Reading an antibody interface on a class III-fold aminotransferase

An aspartate in a loop of the target stood out at this site, surrounded by antibody heavy-chain residues and paired with an arginine. The target was an aminotransferase class III-fold pyridoxal phosphate-dependent enzyme from Gammaproteobacteria, possibly a single domain of it, and the binder was an antibody Fv. All structures and changes in binding described here came from prediction, not measurement.

Target sequence: ANIKRIEQQLSQYLTPLSQLDYVADVRVLGAIGVVELTFNVDMKTLQQQFVDRGIWIRPFGKLVYVMPPYVITQQKLSDLLEQLVDVVKTLQGAH

Starting design: VH: QVQLQQPGSELVRPGASVKLSCKASGYTIINLLIHWVKQRPGQGLEWIGNIRPVKDKTNYNEKFKRKATLTVDTSSNTAYMELSSLTSEDSAVYFCTVLSRDYWGQGTSVTVSS VL: DVVMTQTPLSLPVSLGDQASISCRSSQSLLYSYALAFFHWYLQKPGQSPKLLIYKASELASGVPDRFSGSGSGTDFTLKISRVEAEDLGVYFCSQSLKNPITFGGGTKLEIK

In silico complex, binder last:
């Protein structure tokens, strides 16, 4: 049940990022979201930009994984995803 | 700075096809998301579609999916849009653009004339 | 498709006037961050469109502060506090939240 809600929220928040030229792809499968960039992600810089719950954001190479716990509330997931969207938008000038 | 170079004009006959070029300089095109936009006098701007070369992925406005074909040649750093089965309705200026960075070509004026 | 409706279609002004242009979307552009996907462009005669305002309210580089943008959801407004000759041209609003990307029909700002 929660997996479908989480999947919907991930899709809703992450899919528009595909309009950014430095976002190569966005993929959502169940409770896992992936934002693929056109350049490698600096793990230290990325995770330091989150106020809270940054441990659920996992950069690897060009990929940024979003893996919230299944029990995350709608509001907490929305807060996390808003931060992620803001962080990804700030990467525009880094590449 | 990215610059997008387009030819100024194309004169074509009805029923023919035309392939419009958009050459990028200052940045490798494989890392860009290239959009194409049509502008007819009095009709404003219409989004035709885009192409993401790194994933070889295209998205088309339904209105143009049987009219336009988007491709990229990464070796020449050039995006292309082919318009088929031309009619007078296709007479317009066609821009290539990287919308997220506000880079625009100067546009190609296509005139379909017998 | 998200339909963007601009009013007015033509806006005759005298230099120094205030000007206001409205854009209404047929669907809400508001997520918690929806402001990032609504934009204003200015196209001067014979030129390509050029970004004026992004995120509904943020001035693009080099744009004078007499320009301002506001709104969220479905109703957006562009204001010019004091029109100068260089501001003349056609203004377009645009949304890039949902494909197809759509533009308003344009507002021609011209001298009376």

Numbering is sequential along each chain. Binder residues carry VH or VL, and all others belong to the target. The aspartate was D21, and its arginine partner was VH R101. Nearby, VH R52 hydrogen-bonded to the target backbone, while VL lay against helical residues including P16, Q19 and E82.

Round 1 tried VH L32N/VL L97Q on the starting design. VH L32 had only grazed D21, whereas VL L97 rested against P16. The variant ranked far lower and could not be placed reliably on the target. Both mutations made a leucine polar, which may have cost hydrophobic contact with the proline or support within a binder loop.

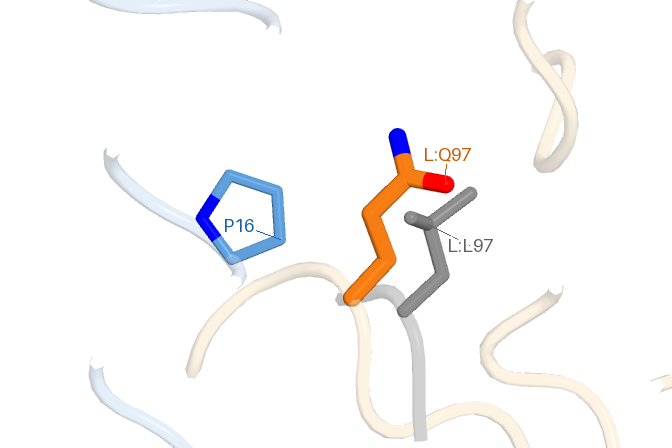
VL L97Q is shown beside target P16, with the old side chain gray, the new one orange and the target residue blue. Each close-up shows one of several predicted models, with close polar atoms joined by dashes; only those that persist from model to model count as bonds in the text.

Round 2 introduced VL S96Y, at a serine that scarcely reached Q19. The mutation was expected to enhance affinity and became part of the best design so far. The tyrosine lay against Q19, suggesting that its ring filled space the small serine had left open.

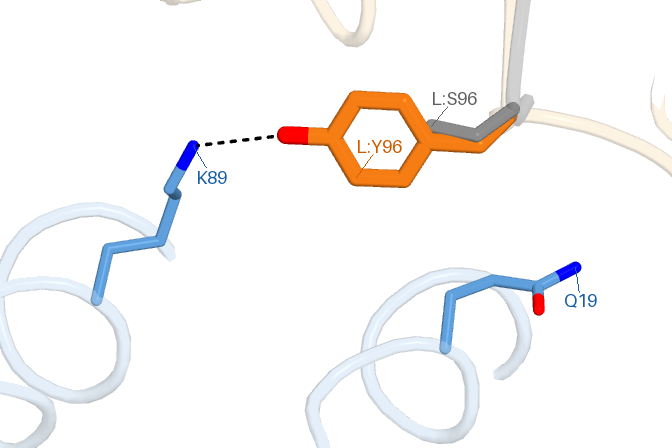
VL S96Y is shown with target Q19 and K89.

Round 3 tested VL L97R, replacing the leucine on P16. This ranked lower and was dropped. The arginine still met P16, and VL Y31 gained a hydrogen bond to Q12. A proline ring offers a nonpolar surface, which probably suited leucine better than a charged side chain, a reading also compatible with the earlier glutamine variant.

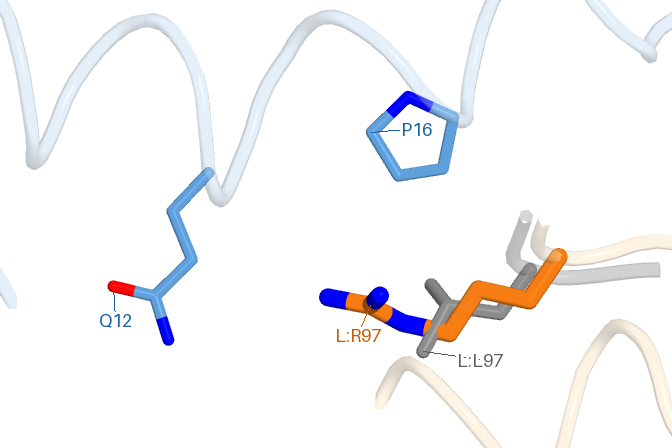
VL L97R is shown with target Q12 and P16.

Round 4 combined VH K55R/VL Y96D. The lysine had lain against A24 and D25 and formed a salt bridge with E36, close to the like charge of R27; the tyrosine had covered Q19. The pair was expected to reduce affinity and was not kept. Arginine added a salt bridge to D25 but remained near R27, while aspartate hardly reached Q19. Losing the ring plausibly outweighed the new charge pair, although neither mutation was tested alone.

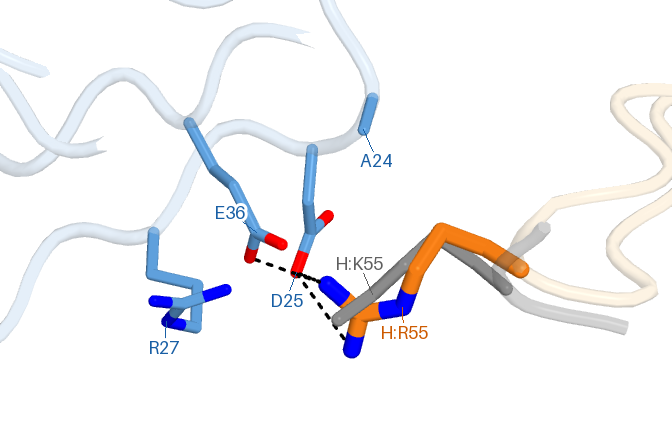
VH K55R is shown with target A24, D25, R27 and E36.

Round 5 made VH L32G/R52Y. The leucine had been at the edge of D21, while the arginine touched D21 and A24 and hydrogen-bonded to the backbone of S18, L20, D21 and V23. The design ranked far lower, with no dependable model of the complex. Tyrosine cannot reproduce arginine's spread of hydrogen-bond donors, and glycine may also have loosened its own loop.

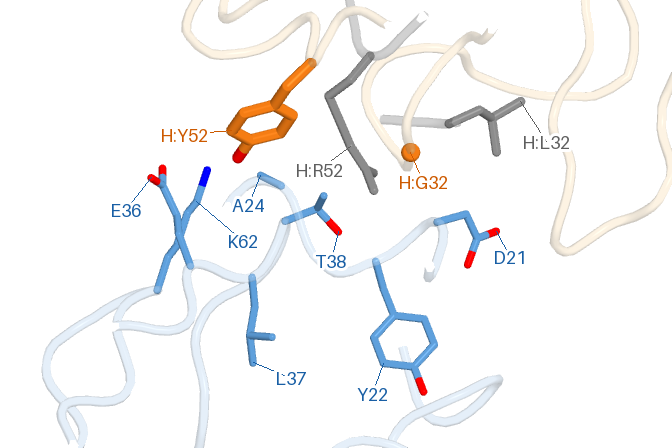
VH L32G/R52Y is shown with target residues including D21, Y22, A24 and T38.

Round 6 paired VH R52K/VL S32G, changing the same arginine and a serine that leaned on E82. These mutations were expected to reduce affinity. Lysine kept the backbone bonds to S18 and V23 but lost those to L20 and D21. Elsewhere, VH V54 met A24 and VH K57 formed a salt bridge with D25. Positive charge alone seemed a poor substitute for the broad guanidinium group, though the glycine may have shared the cost.

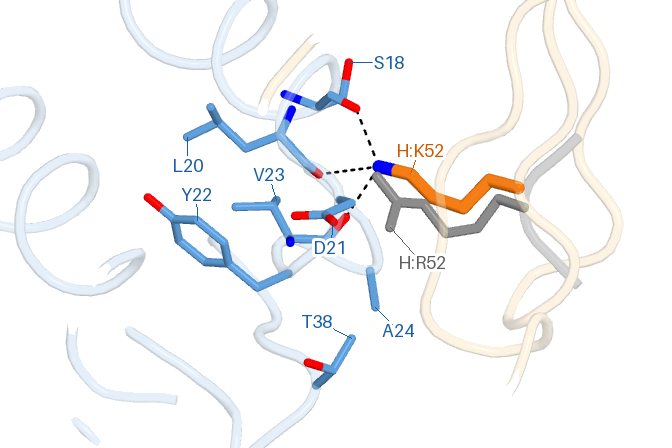
VH R52K is shown with target residues including S18, L20, D21 and V23.

Round 7 tried VH N31L/VL N99S. The VH asparagine had sat against T38, and the VL asparagine had hydrogen-bonded to Q19. The variant ranked much lower, and its position on the target was uncertain. Serine may have been too short to reach Q19, but the leucine could equally have been responsible.

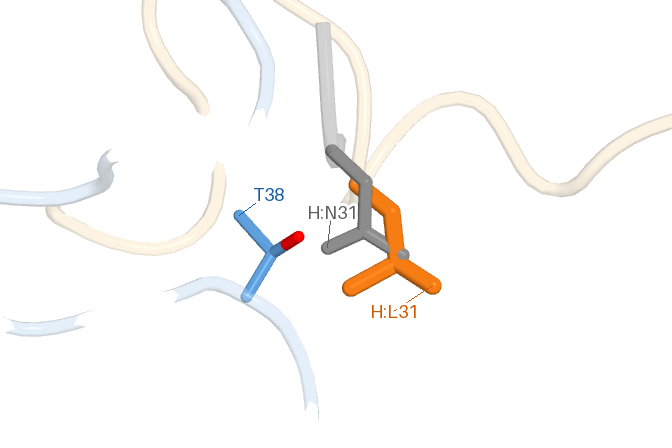
VH N31L is shown with target T38.

Round 8 changed neighbouring leucines with VH L32T/L33A. The first had brushed D21, and the second had fitted against Q19 and D21. A large reduction in affinity was expected, and no trustworthy complex emerged. Shrinking both side chains probably removed bulk that shaped the binder loop or filled the interface.

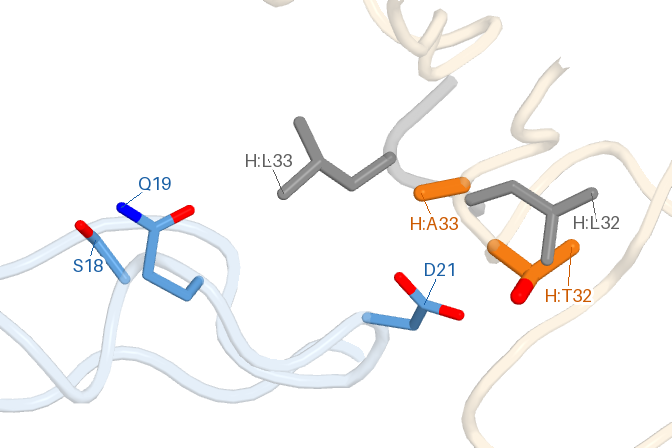
VH L32T/L33A is shown with target S18, Q19 and D21.

Round 9 tested VH N50T/R101Q. The asparagine had made marginal contact with Q19. The arginine had pressed against D21, formed a salt bridge with it and hydrogen-bonded to the H95 backbone. This design ranked far lower and lacked a reliable binding arrangement. Neutral glutamine cannot balance the aspartate's charge, a likely explanation that the double mutation could not isolate.

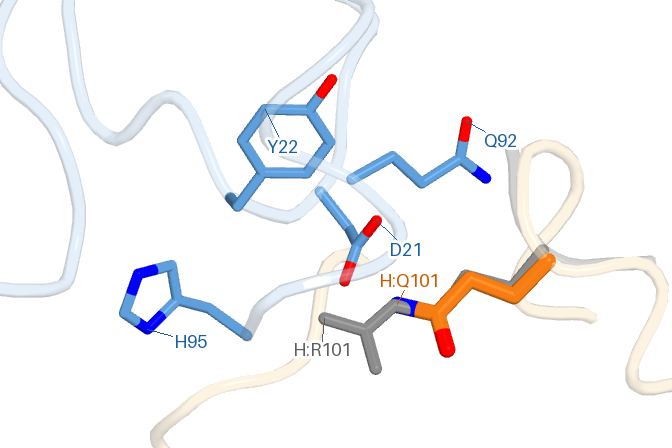
VH R101Q, laid onto the earlier design's pose, is shown with target D21, Y22, Q92 and H95.

Round 10 introduced VH H35K/VL L29F. The histidine had only just reached Q19, and the leucine had no consistent target contact. The pair ranked higher, and both joined VL S96Y in the best design so far. Lysine, longer and more flexible, now hydrogen-bonded to Q19. The phenylalanine made no steady contact, but nearby VL Y33 gained packing and a hydrogen bond with Q12 and bonded through its own backbone to E82. The benefit could have come from the lysine, from a resettled VL loop, or from both.

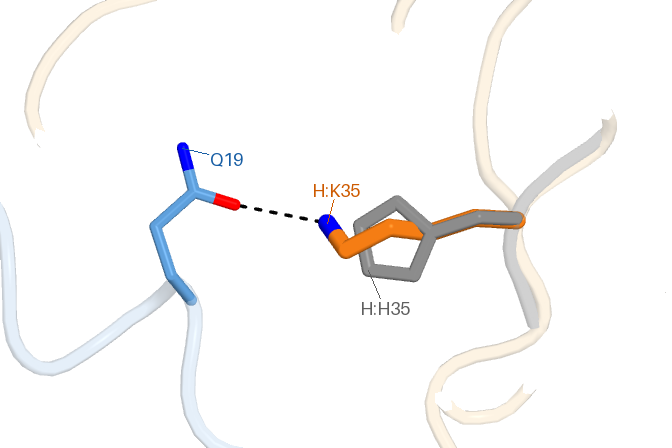
VH H35K is shown with target Q19.

Round 11 made VH N31D/VL Y31F, at an asparagine resting on T38 and a tyrosine skimming E82. Together they were expected to reduce affinity sharply. The aspartate only grazed D21 and T38, and the phenylalanine had no stable partner. VL Y33 lost its contact with V85 and its backbone bond to E82, and VH K55 came away from D25. New contacts with H95 and a bond from VL S32 to E82 evidently did not compensate. Repulsion from D21 or loss of the tyrosine hydroxyl may have shifted the interface.

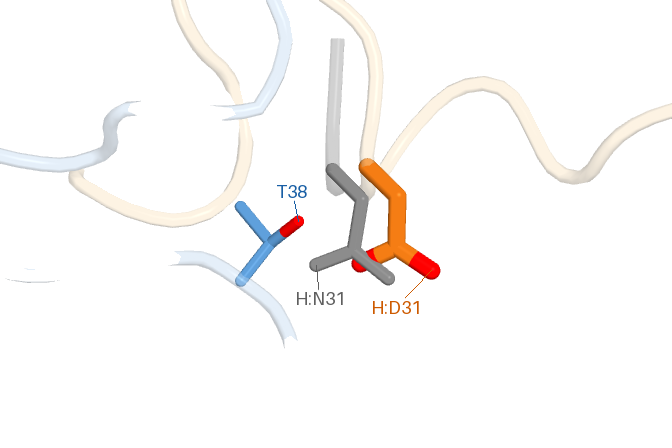
VH N31D is shown with target T38.

Round 12 tried VL Y96H/N99P. The tyrosine had lain against Q19 and bonded to it through its own backbone, while the asparagine also hydrogen-bonded to Q19. The variant ranked far lower. Both replacements were left with only faint contact there, and VL Y33 lost its backbone bond to E82, although VL S32 bonded to E82 and VL K55 formed a salt bridge with D86. The loosened hold on Q19 was the likeliest cause.

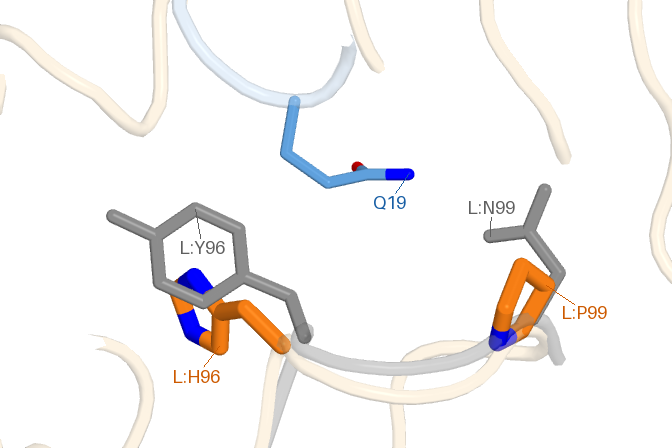
VL Y96H/N99P is shown with target Q19.

Round 13 combined VH V98R/R101Y. Both original residues had touched D21, with the arginine supplying the salt bridge and a bond to the H95 backbone. The change was expected to reduce affinity greatly, and the complex could not be modelled with confidence. Moving the arginine preserved net charge, so the result suggested that placement and fit mattered around D21.

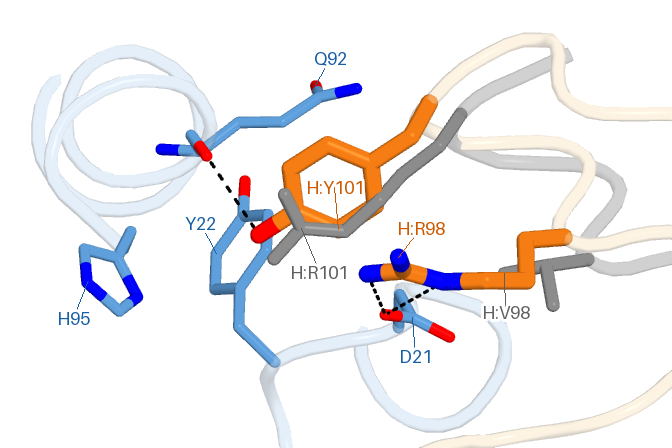
VH V98R/R101Y is shown with target D21, Y22, Q92 and H95.

Round 14 tested VL A36S, at an alanine lying against K89. It ranked lower and was set aside. Serine maintained that contact, but VL Y33 traded its packing and hydrogen bond with Q12 for a bond to the Q12 backbone, and lost its bond to E82. VL Y31 gained a bond to Q12. The added hydroxyl may have nudged this loop into a less favorable fit.

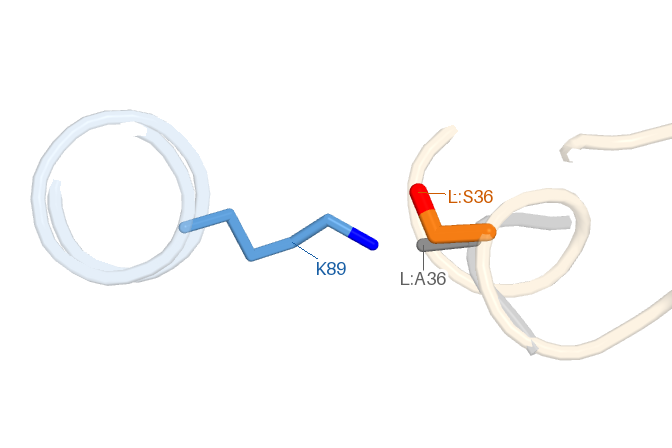
VL A36S is shown with target K89.

Round 15 paired VH Y27K/VL A36S. In the best design so far, the tyrosine only brushed H95 and the alanine rested on K89. The pair was expected to enhance affinity, and both mutations were kept. Lysine formed a salt bridge with D21 and bonded to the H95 backbone. The serine touched K89 and bonded to it through its own backbone, while VH R101 gained a bond to the Q92 backbone. Because the serine alone had ranked lower, the lysine probably drove the gain by adding positive charge beside D21.

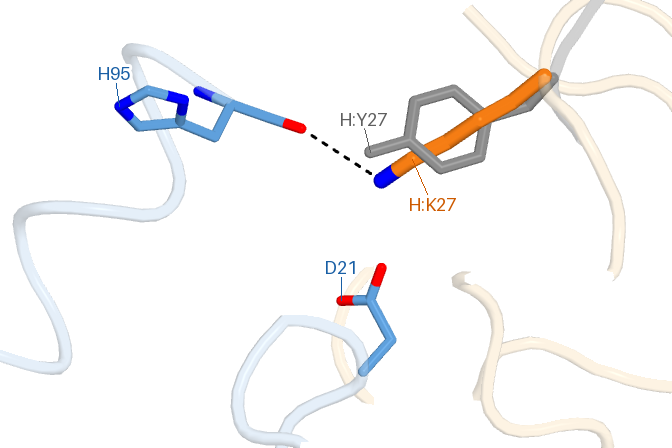
VH Y27K is shown with target D21 and H95.

Round 16 made VL F37H/Y96W. The phenylalanine had covered P16, and the tyrosine had provided packing and a backbone hydrogen bond at Q19. The design ranked lower and was not retained. Both new rings kept their partners and VL I101 also met Q19, but the backbone bond disappeared. Histidine may have been too polar for the proline, or tryptophan too bulky to sit as tyrosine had.

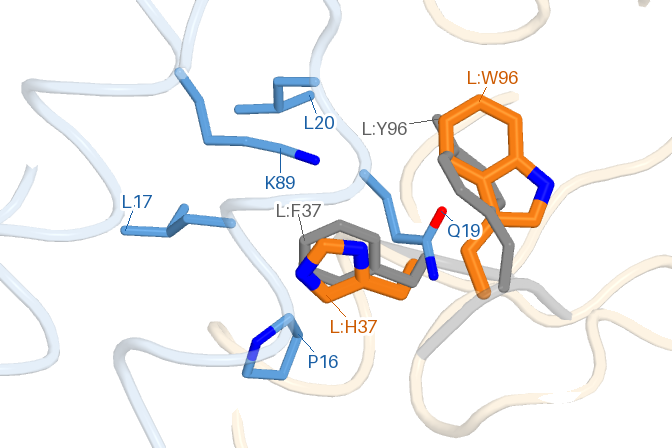
VL F37H/Y96W is shown with target P16, L17, Q19, L20 and K89.

The best design overall came from round 15 and carried VH Y27K/H35K and VL L29F/A36S/S96Y. It ranked far higher than the start, and its interface was predicted with confidence.

Final design: VH: QVQLQQPGSELVRPGASVKLSCKASGKTIINLLIKWVKQRPGQGLEWIGNIRPVKDKTNYNEKFKRKATLTVDTSSNTAYMELSSLTSEDSAVYFCTVLSRDYWGQGTSVTVSS VL: DVVMTQTPLSLPVSLGDQASISCRSSQSFLYSYALSFFHWYLQKPGQSPKLLIYKASELASGVPDRFSGSGSGTDFTLKISRVEAEDLGVYFCSQYLKNPITFGGGTKLEIK

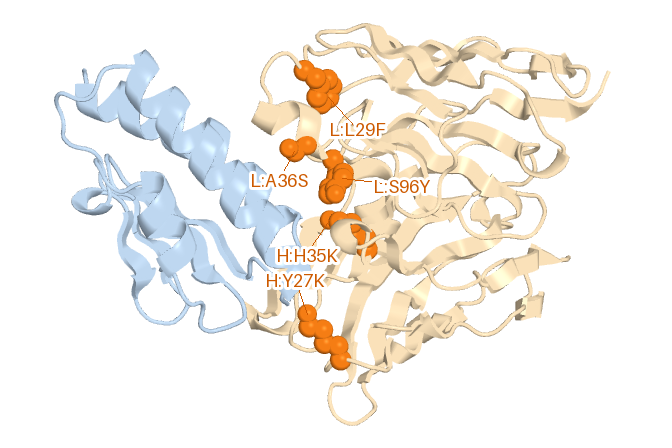
The whole final complex is shown with the target pale blue, the binder pale orange and side chains that differ from the start as orange spheres.

Taken together, the predictions favored well-placed positive charge around target D21, from VH K27 and VH R101, with nonpolar packing from VH L33 and VH V98 and hydrogen bonding from VH S100. The backbone around that aspartate appeared to suit arginine at VH 52. Target Q19 was best served by tyrosine at VL 96 and the polar partners VH K35 and VL N99. Target P16 favored the hydrophobic VL L97 and probably VL F37, while VL Y33 spanned Q12, Y13, E82 and V85. Many of these preferences rested on paired mutations and so remained inferences. The predictions argued against replacing either interface arginine, putting an acid near D21, shrinking VH L32 and VH L33, weakening the contacts with Q19, or facing P16 with polar side chains.